# Interface edits in a nanobody designed against a Streptomyces isomerase

The starting design was a 125-residue nanobody (VHH), modelled against a helical surface and an adjoining loop of a Streptomyces isomerase. All structures and binding effects here are computed; none of the binders was made or assayed.

Target sequence: MPLITVDHSAGLDERLDHDGLAGAVHQACVDKVAARIPACKTTFRSAGENVVGDGAEPVQVLHVEIALLAGRTEEAKAALAETVLGLLPAHIQDPAGVHLSVEVRDLDPAYRSAIA

Starting nanobody sequence: EVQLVESGGGLVQPGGSLRLSCAASGVTKKILWMGWFRQAPGKGREFVATHFWEGPEPRTNYADSVKGRFTISRDNAGNSVYLQMNSLRAEDTAVYYCLFLIPRPRFSGRFGLYWGQGTQVTVSS

This is the structural model for those sequences.
Amino acid sequence: MPLITVDHSAGLDERLDHDGLAGAVHQACVDKVAARIPACKTTFRSAGENVVGDGAEPVQVLHVEIALLAGRTEEAKAALAETVLGLLPAHIQDPAGVHLSVEVRDLDPAYRSAIA
Amino acid sequence: EVQLVESGGGLVQPGGSLRLSCAASGVTKKILWMGWFRQAPGKGREFVATHFWEGPEPRTNYADSVKGRFTISRDNAGNSVYLQMNSLRAEDTAVYYCLFLIPRPRFSGRFGLYWGQGTQVTVSS
């Protein structure tokens, strides 16, 4: 049940291959943590404002959070994070200088979901 | 100190071939992800090809514009990546940059993305 959020600077709005990025991350979830494609959900969030460091230069950022049901090993989660970090530049036009990060975490045991 | 150096660029006629190399130095850990990007005049850097090595199967991925013409490969012993470029076209003219994802020494769980300085490829029509 991967819930994936891509938070990024508004400056990347026209520079992201949304479908390609989501597809690559979903496949990485299958490969590294035994997820199923139909269970993977990616949401993109464009930040209206961001400040990096002292704010002296306009730096674009992109952060991926992958939330999983608990039970995977730390090694598998680390491998997923590394895999996703490496694939991101291929889905960003002009990726030089973009600050990238990936976090993999477990969903809270109180997590519930349904299809309406 | 990690340094990446591209080589193999040059002037070539349409339909010709070139082989680019990128060698990493100052690396103490296995490099798992490598890629090639290019920058045509007046444009941003764009994805060309990637090679990801972890687990039982390496993965390669190519931009649609180069599929079937370009091949990415690597030399594990030398921490090098290669790009074989065949059937070159005028639109392939660009500065080509390699990009590696390398674990940072002394910082568990931290990685750096390192760019090379670029090598010029010119395909004159």

Numbering is sequential along each chain, not by an antibody scheme. The binder's framework residues Phe37, Phe47 and Trp115 covered the target's Pro89, Ala90, Pro95 and Ala96, while framework Arg45 hydrogen-bonded to Asp94. From CDR3, Leu99, Leu101, Phe111 and Leu113 lay along the target helix running from Glu82 to Pro89. Trp33 in CDR1 met the target's Gly86, and Phe52 and Arg59 in CDR2 met Thr83 and Asp31, respectively.

Every edit was to the binder. Each variant was built on and compared with the baseline, the best design up to that point.

## 1. Thr50Lys + Phe111Glu

Relative to the baseline, Thr50Lys + Phe111Glu made the predicted interaction much weaker. Thr50 in CDR2 had grazed the target's Ala90, and Phe111 had rested against its Glu82. The variant could not be placed reliably on the target. A carboxylate facing Glu82 may have been repelled, though the lysine could also have contributed.

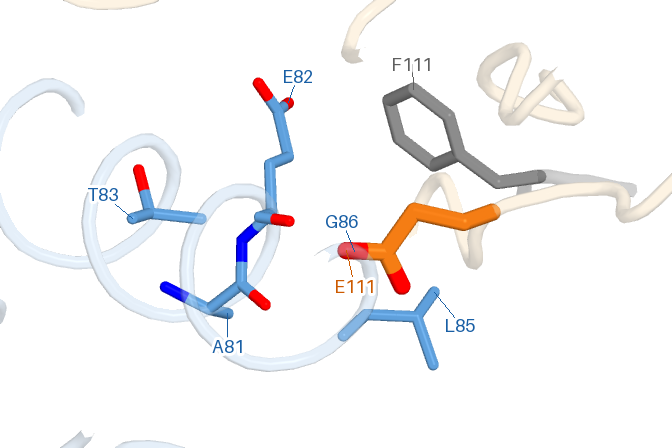
Phe111Glu overlaid on the baseline pose near the target's Glu82 and Leu85, with the old side chain gray, the new one orange and target residues blue. Throughout, dashed lines are the polar contacts of just the one model drawn; only those that persist from model to model count as bonds in the text.

## 2. Thr50Met + Arg59Gln

The Thr50Met + Arg59Gln variant was expected to bind more weakly than the baseline. Position 50 traded light contact with the target's Ala90 for light contact with Gly86. Neutral Gln59 only brushed the target's Asp31 and Lys32, giving up the salt bridge to Asp31, and a hydrogen bond from the binder's Arg45 backbone to Asp94 disappeared. These polar losses plausibly contributed.

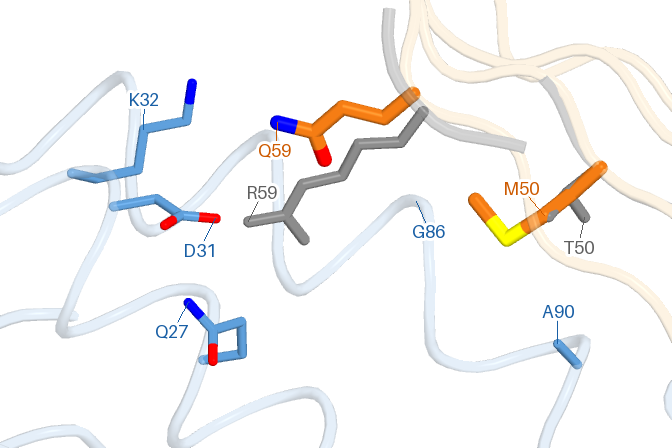
Thr50Met + Arg59Gln with the target's Asp31, Lys32, Gly86 and Ala90.

## 3. Leu99Tyr + Phe111Ser

For Leu99Tyr + Phe111Ser, expected binding was far below the baseline's. Leu99 had sat against the target's Pro89 and Phe111 against Glu82, but no dependable binding geometry emerged for the variant. Tyrosine may have crowded the proline, while serine offered little surface to replace a phenyl ring.

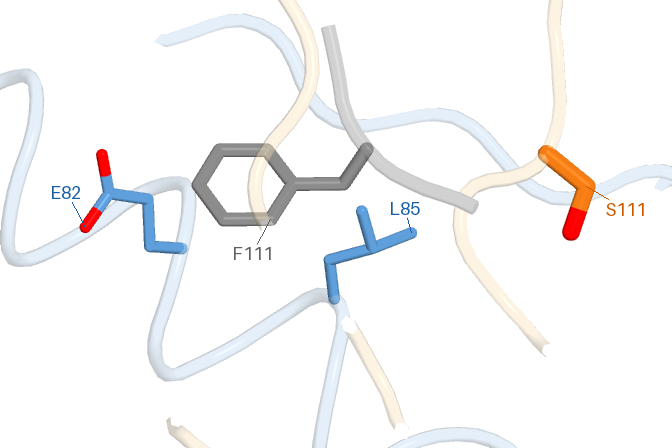
Phe111Ser overlaid on the baseline pose beside the target's Glu82 and Leu85.

## 4. Phe52Leu + Leu99Phe

The Phe52Leu + Leu99Phe variant probably bound much worse, according to the prediction. The edits shrank the side chain on the target's Thr83 and enlarged the one on Pro89, and the binder's position became uncertain. Both residues stayed hydrophobic, which suggested that shape mattered at one or both sites.

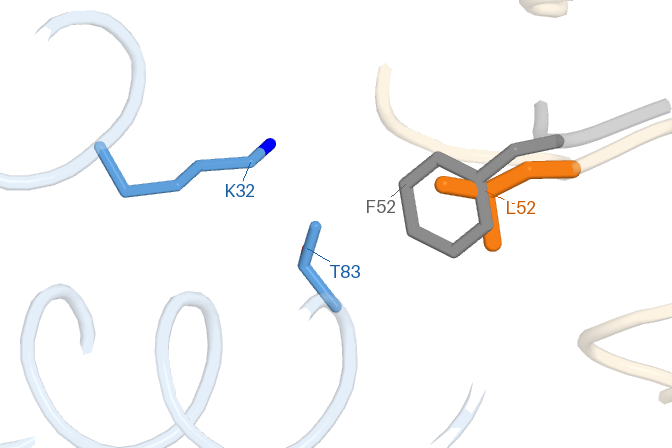
Phe52Leu near the target's Lys32 and Thr83.

## 5. Leu99Gly

Leu99Gly sharply reduced predicted binding. It removed the side chain that had met the target's Pro89, and no reliable complex was obtained. As a lone edit, it showed that Leu99 mattered, presumably by filling space against the proline ring or by steadying the base of CDR3.

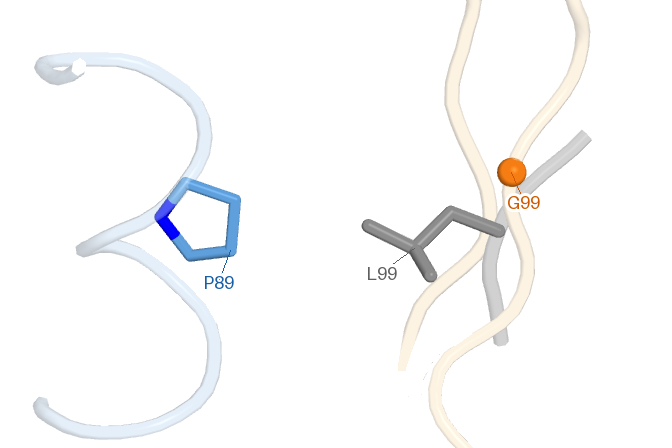
Leu99Gly next to the target's Pro89.

## 6. Trp33Arg + Leu99Arg

Trp33Arg + Leu99Arg left the nanobody a much weaker binder in the prediction. Trp33 had lain on the target's Gly86 and hydrogen-bonded to its backbone, and Leu99 had covered Pro89. The variant had no well-defined placement, perhaps because burying positive charges on this uncharged patch was costly.

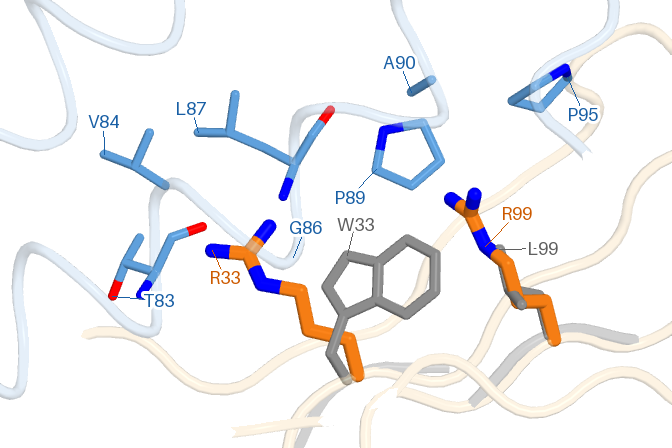
Trp33Arg + Leu99Arg overlaid on the baseline pose near the target's Gly86, Leu87, Pro89 and Ala90.

## 7. Glu54Thr

Compared with the baseline, Glu54Thr weakened the modelled interaction. Glu54 in CDR2 had skimmed the target's Lys32 and Thr83. Thr54 made a backbone hydrogen bond to Lys32, and the binder's Arg59 settled against Asp31, so the contacts did not explain the decline. Losing a negative charge near Lys32 was one possible cause.

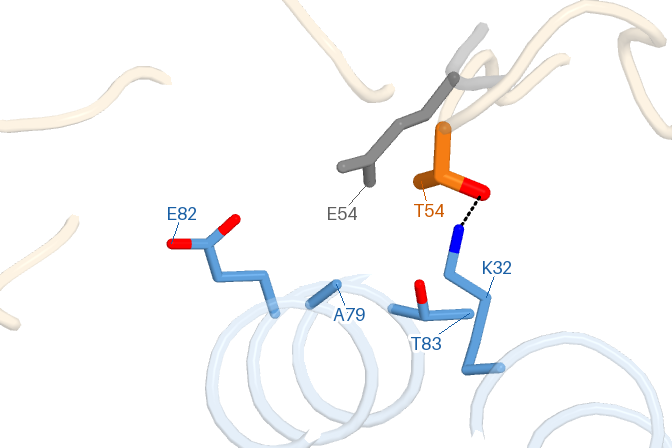
Glu54Thr with the target's Lys32, Glu82 and Thr83.

## 8. Phe111Asn

The Phe111Asn variant was predicted to show far weaker binding than the baseline. With a short amide replacing the ring on the target's Glu82, the binder could not be positioned with confidence. This lone edit suggested that position 111 needed nonpolar bulk, which the earlier glutamate and serine had also lacked.

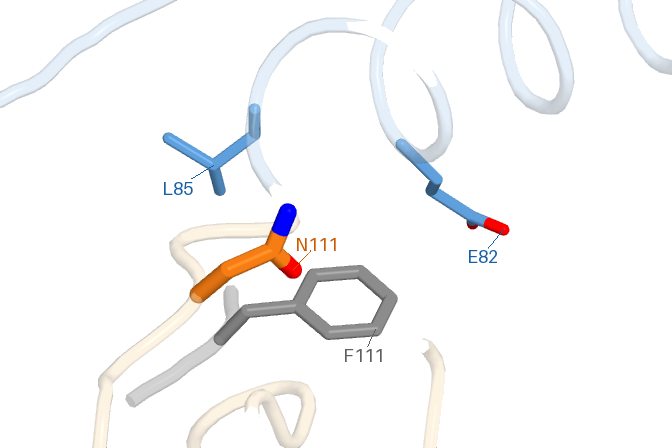
Phe111Asn overlaid on the baseline pose beside the target's Glu82 and Leu85.

## 9. Thr50Val + Leu113Thr

For Thr50Val + Leu113Thr, computed binding fell well short of the baseline's, and the complex was poorly defined. Valine kept roughly the shape of Thr50, which had scarcely reached the target's Ala90. Putting a smaller, polar residue where Leu113 had covered Pro89 seemed the likelier cause, although neither edit was tried alone.

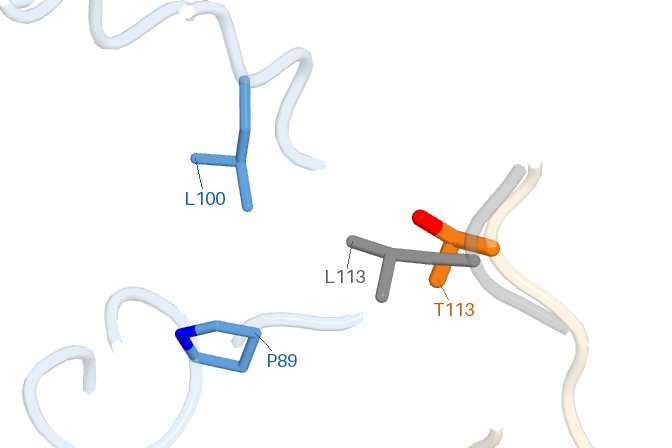
Leu113Thr overlaid on the baseline pose near the target's Pro89 and Leu100.

## 10. Thr50Arg + Leu101Lys

The Thr50Arg + Leu101Lys variant was predicted to bind the target much worse. Thr50 had been close to the target's Ala90 and Leu101 against its Leu85. No trustworthy arrangement was found after the edits, possibly because both brought long, charged side chains to nonpolar surface.

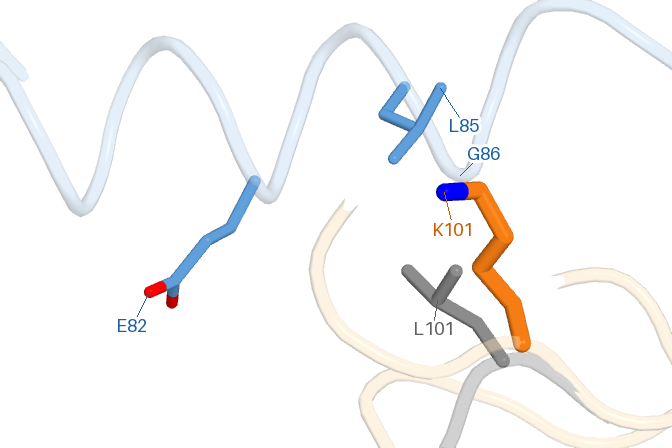
Leu101Lys overlaid on the baseline pose near the target's Glu82, Leu85 and Gly86.

## 11. Arg59Leu + Leu101Tyr

Arg59Leu + Leu101Tyr greatly lowered expected binding, and the binder's placement was again unresolved. Leucine could not reproduce the salt bridge to the target's Asp31, and tyrosine brought a ring and hydroxyl to the nonpolar contact with Leu85. Their separate effects could not be distinguished.

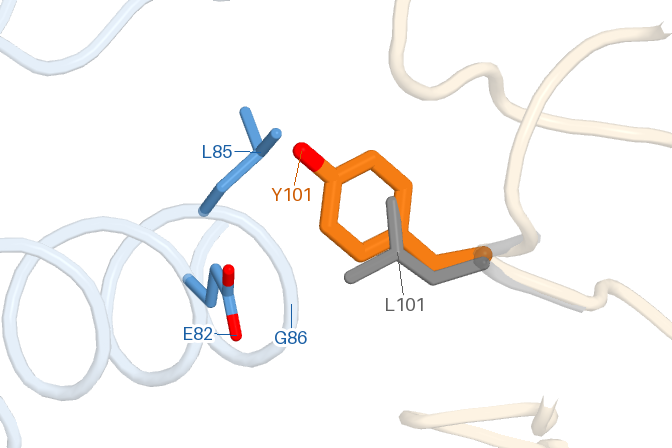
Leu101Tyr overlaid on the baseline pose near the target's Glu82, Leu85 and Gly86.

## 12. Leu113Glu

Leu113Glu made the nanobody a far weaker predicted binder. A carboxylate replaced the hydrocarbon side chain on the target's Pro89, and no credible complex resulted. Together with the threonine variant, this suggested that the site called for a hydrophobic residue.

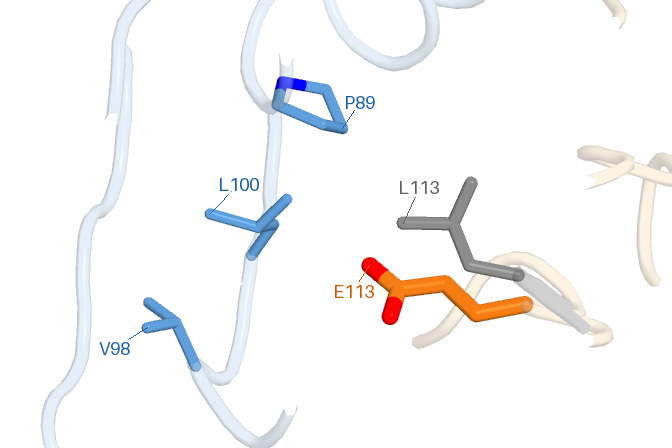
Leu113Glu overlaid on the baseline pose near the target's Pro89, Val98 and Leu100.

## 13. Trp33Leu + Leu113Phe

Relative to the baseline, Trp33Leu + Leu113Phe made the predicted interaction much stronger. Leu33 stayed on the target's Gly86 but lost tryptophan's hydrogen bond, and the binder's neighbouring Leu32 gained contact with Glu82. Phe113 kept the target's Pro89 and also reached its Leu85 and Leu100. This wider hydrophobic coverage was a plausible source of the gain, though neither edit was isolated. The variant became the baseline.

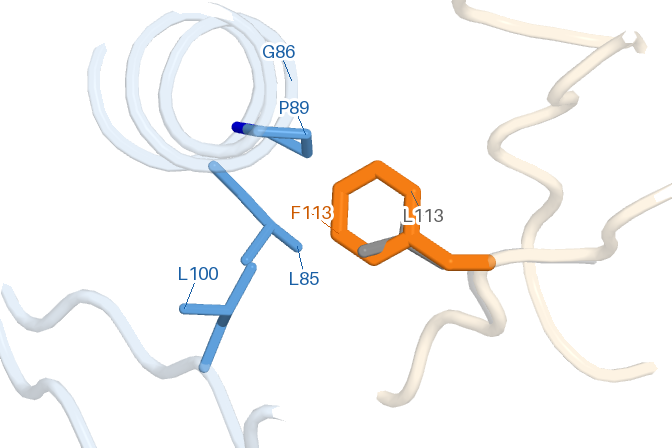
Leu113Phe among the target's Leu85, Gly86, Pro89 and Leu100.

## 14. Arg59Ser + Phe111Leu

The Arg59Ser + Phe111Leu variant was expected to bind on par with the baseline. Ser59 made no lasting contact, losing the salt bridge to the target's Asp31 but also removing a positive charge near Lys32, effects that may have offset each other. Leu111 met the target's Glu82 and Leu85 as phenylalanine had, although the binder's Leu101 lost contact with Leu85. Neither edit was kept.

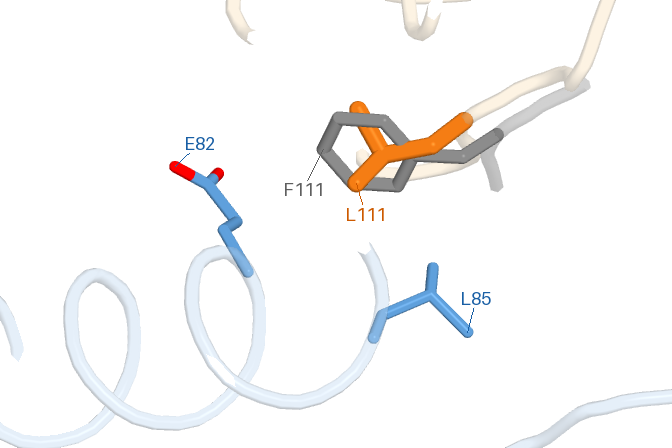
Phe111Leu beside the target's Glu82 and Leu85.

## 15. Glu57Leu + Leu101Phe

For Glu57Leu + Leu101Phe, expected binding was stronger than the baseline's. Glu57 in CDR2 had made no consistent contact, whereas Leu57 lightly touched the target's Gln27 and Asp31. Phe101 retained the target's Leu85 and extended over Gly86, where the absence of a side chain leaves room for a flat ring. That fit may have helped, as may removing an acid near Asp31. Both edits entered the baseline.

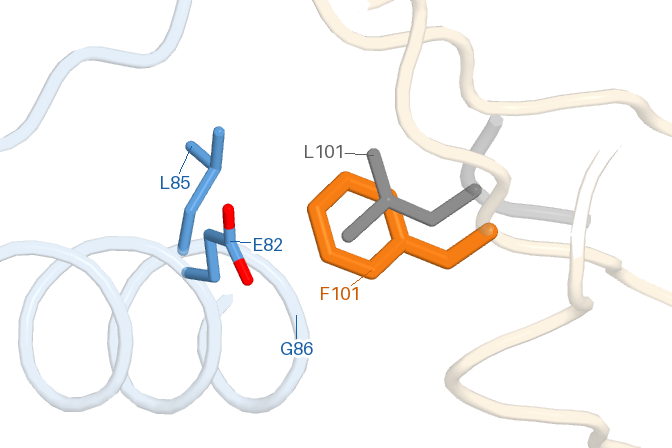
Leu101Phe with the target's Glu82, Leu85 and Gly86.

## 16. Phe101Met + Phe113Trp

The Phe101Met + Phe113Trp variant probably bound far worse, judging by the prediction. Met101 still met the target's Leu85 and Gly86, and Trp113 still met Leu85, Gly86, Pro89 and Leu100. The unchanged partners did not explain the loss; flexible methionine or bulky tryptophan may simply have fitted less well.

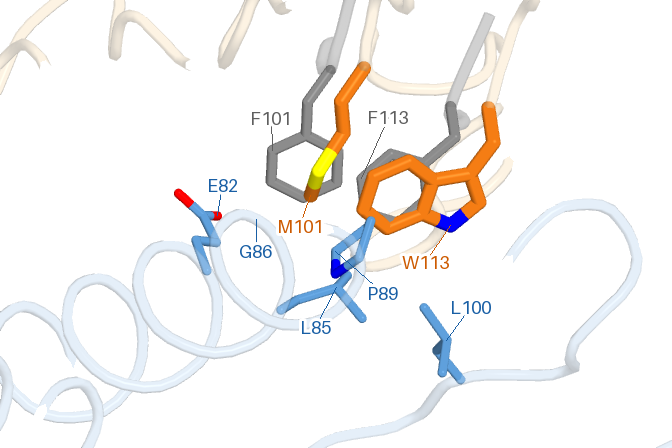
Phe101Met + Phe113Trp with the target's Leu85, Gly86, Pro89 and Leu100.

## 17. Phe52Tyr + Leu57Trp

Phe52Tyr + Leu57Trp reduced modelled binding. Tyr52 kept the target's Thr83 and Leu87 but lost Gly86, and Trp57 gave up leucine's light contact with Gln27 and Asp31. The binder's Leu33 newly reached the target's Leu87, evidently without compensating. The larger side chains may have disturbed how CDR2 sat.

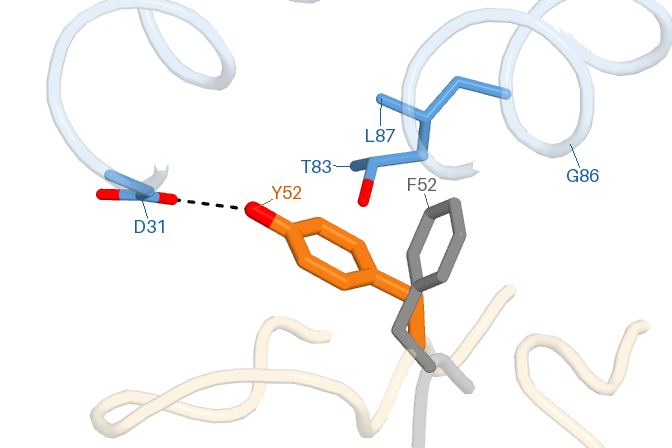
Phe52Tyr near the target's Thr83, Gly86 and Leu87.

## 18. Phe111Tyr

Phe111Tyr left the nanobody a stronger predicted binder. In this baseline, Phe111 had rested on the target's Leu85. Tyr111 kept that contact, lay against Glu82 and hydrogen-bonded to it. Tyrosine apparently supplied the bulk missing from glutamate, serine and asparagine, plus a donor that phenylalanine and leucine lacked. The edit was kept.

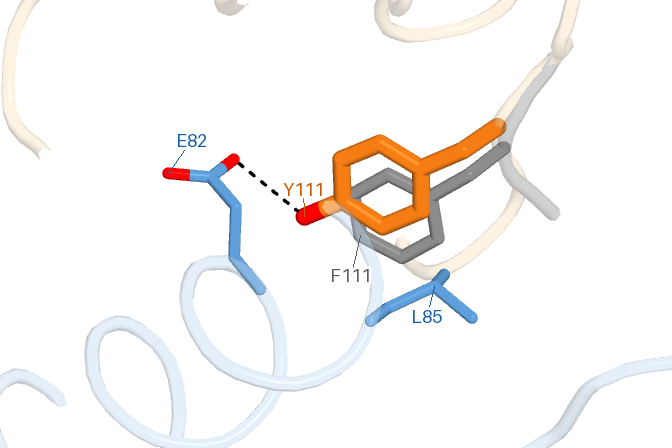
Phe111Tyr beside the target's Glu82 and Leu85.

## What the target wants from a binder

The best design carried Trp33Leu + Glu57Leu + Leu101Phe + Phe111Tyr + Leu113Phe. It was predicted to bind far better than the start, with a confidently modelled interface.

Final nanobody sequence: EVQLVESGGGLVQPGGSLRLSCAASGVTKKILLMGWFRQAPGKGREFVATHFWEGPLPRTNYADSVKGRFTISRDNAGNSVYLQMNSLRAEDTAVYYCLFFIPRPRFSGRYGFYWGQGTQVTVSS

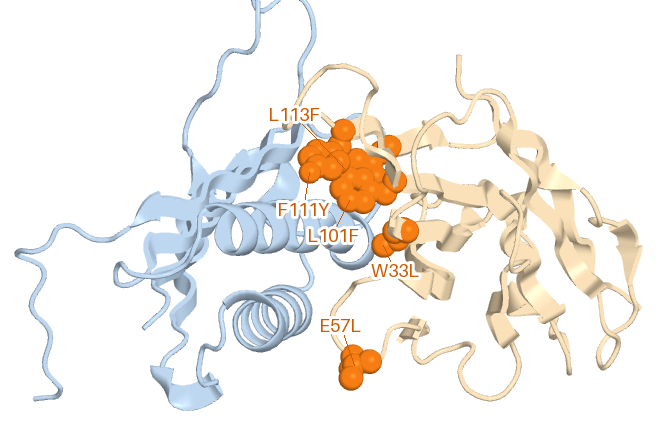
The final complex, with the target pale blue, the binder pale orange and side chains that differ from the start as orange spheres.

The predictions favored close hydrophobic coverage of the target's Leu85, Gly86, Pro89 and Leu100, mainly by CDR3. The preferred binder residues were leucine at 99 and phenylalanine at 101 and 113, the latter two found only in paired edits. At 111 they favored tyrosine, with its ring on Leu85 and a hydrogen bond to Glu82.

Around this core, the binder's Leu32 met the target's Glu82, Phe52 covered Thr83, Gly86 and Leu87, and Pro56 met Gln27, Ala28 and Thr83. The backbones of Glu54 and Leu57 hydrogen-bonded to the target's Lys32 and Asp31, respectively, and glutamate was preferred to threonine at 54. Framework Phe37, Arg45, Phe47 and Trp115 held the target's Pro89 to Ala96 stretch but were never varied.

The predictions disfavored charged or small side chains at binder positions 99, 101, 111 and 113. Extra bulk was no general remedy: variants with aromatics at 99, tyrosine at 52 or 101, or tryptophan at 57 or 113 all fared worse, though always alongside another edit. The favored side chains appeared to be those that matched the helix in shape and placed polar groups where the target offered a partner.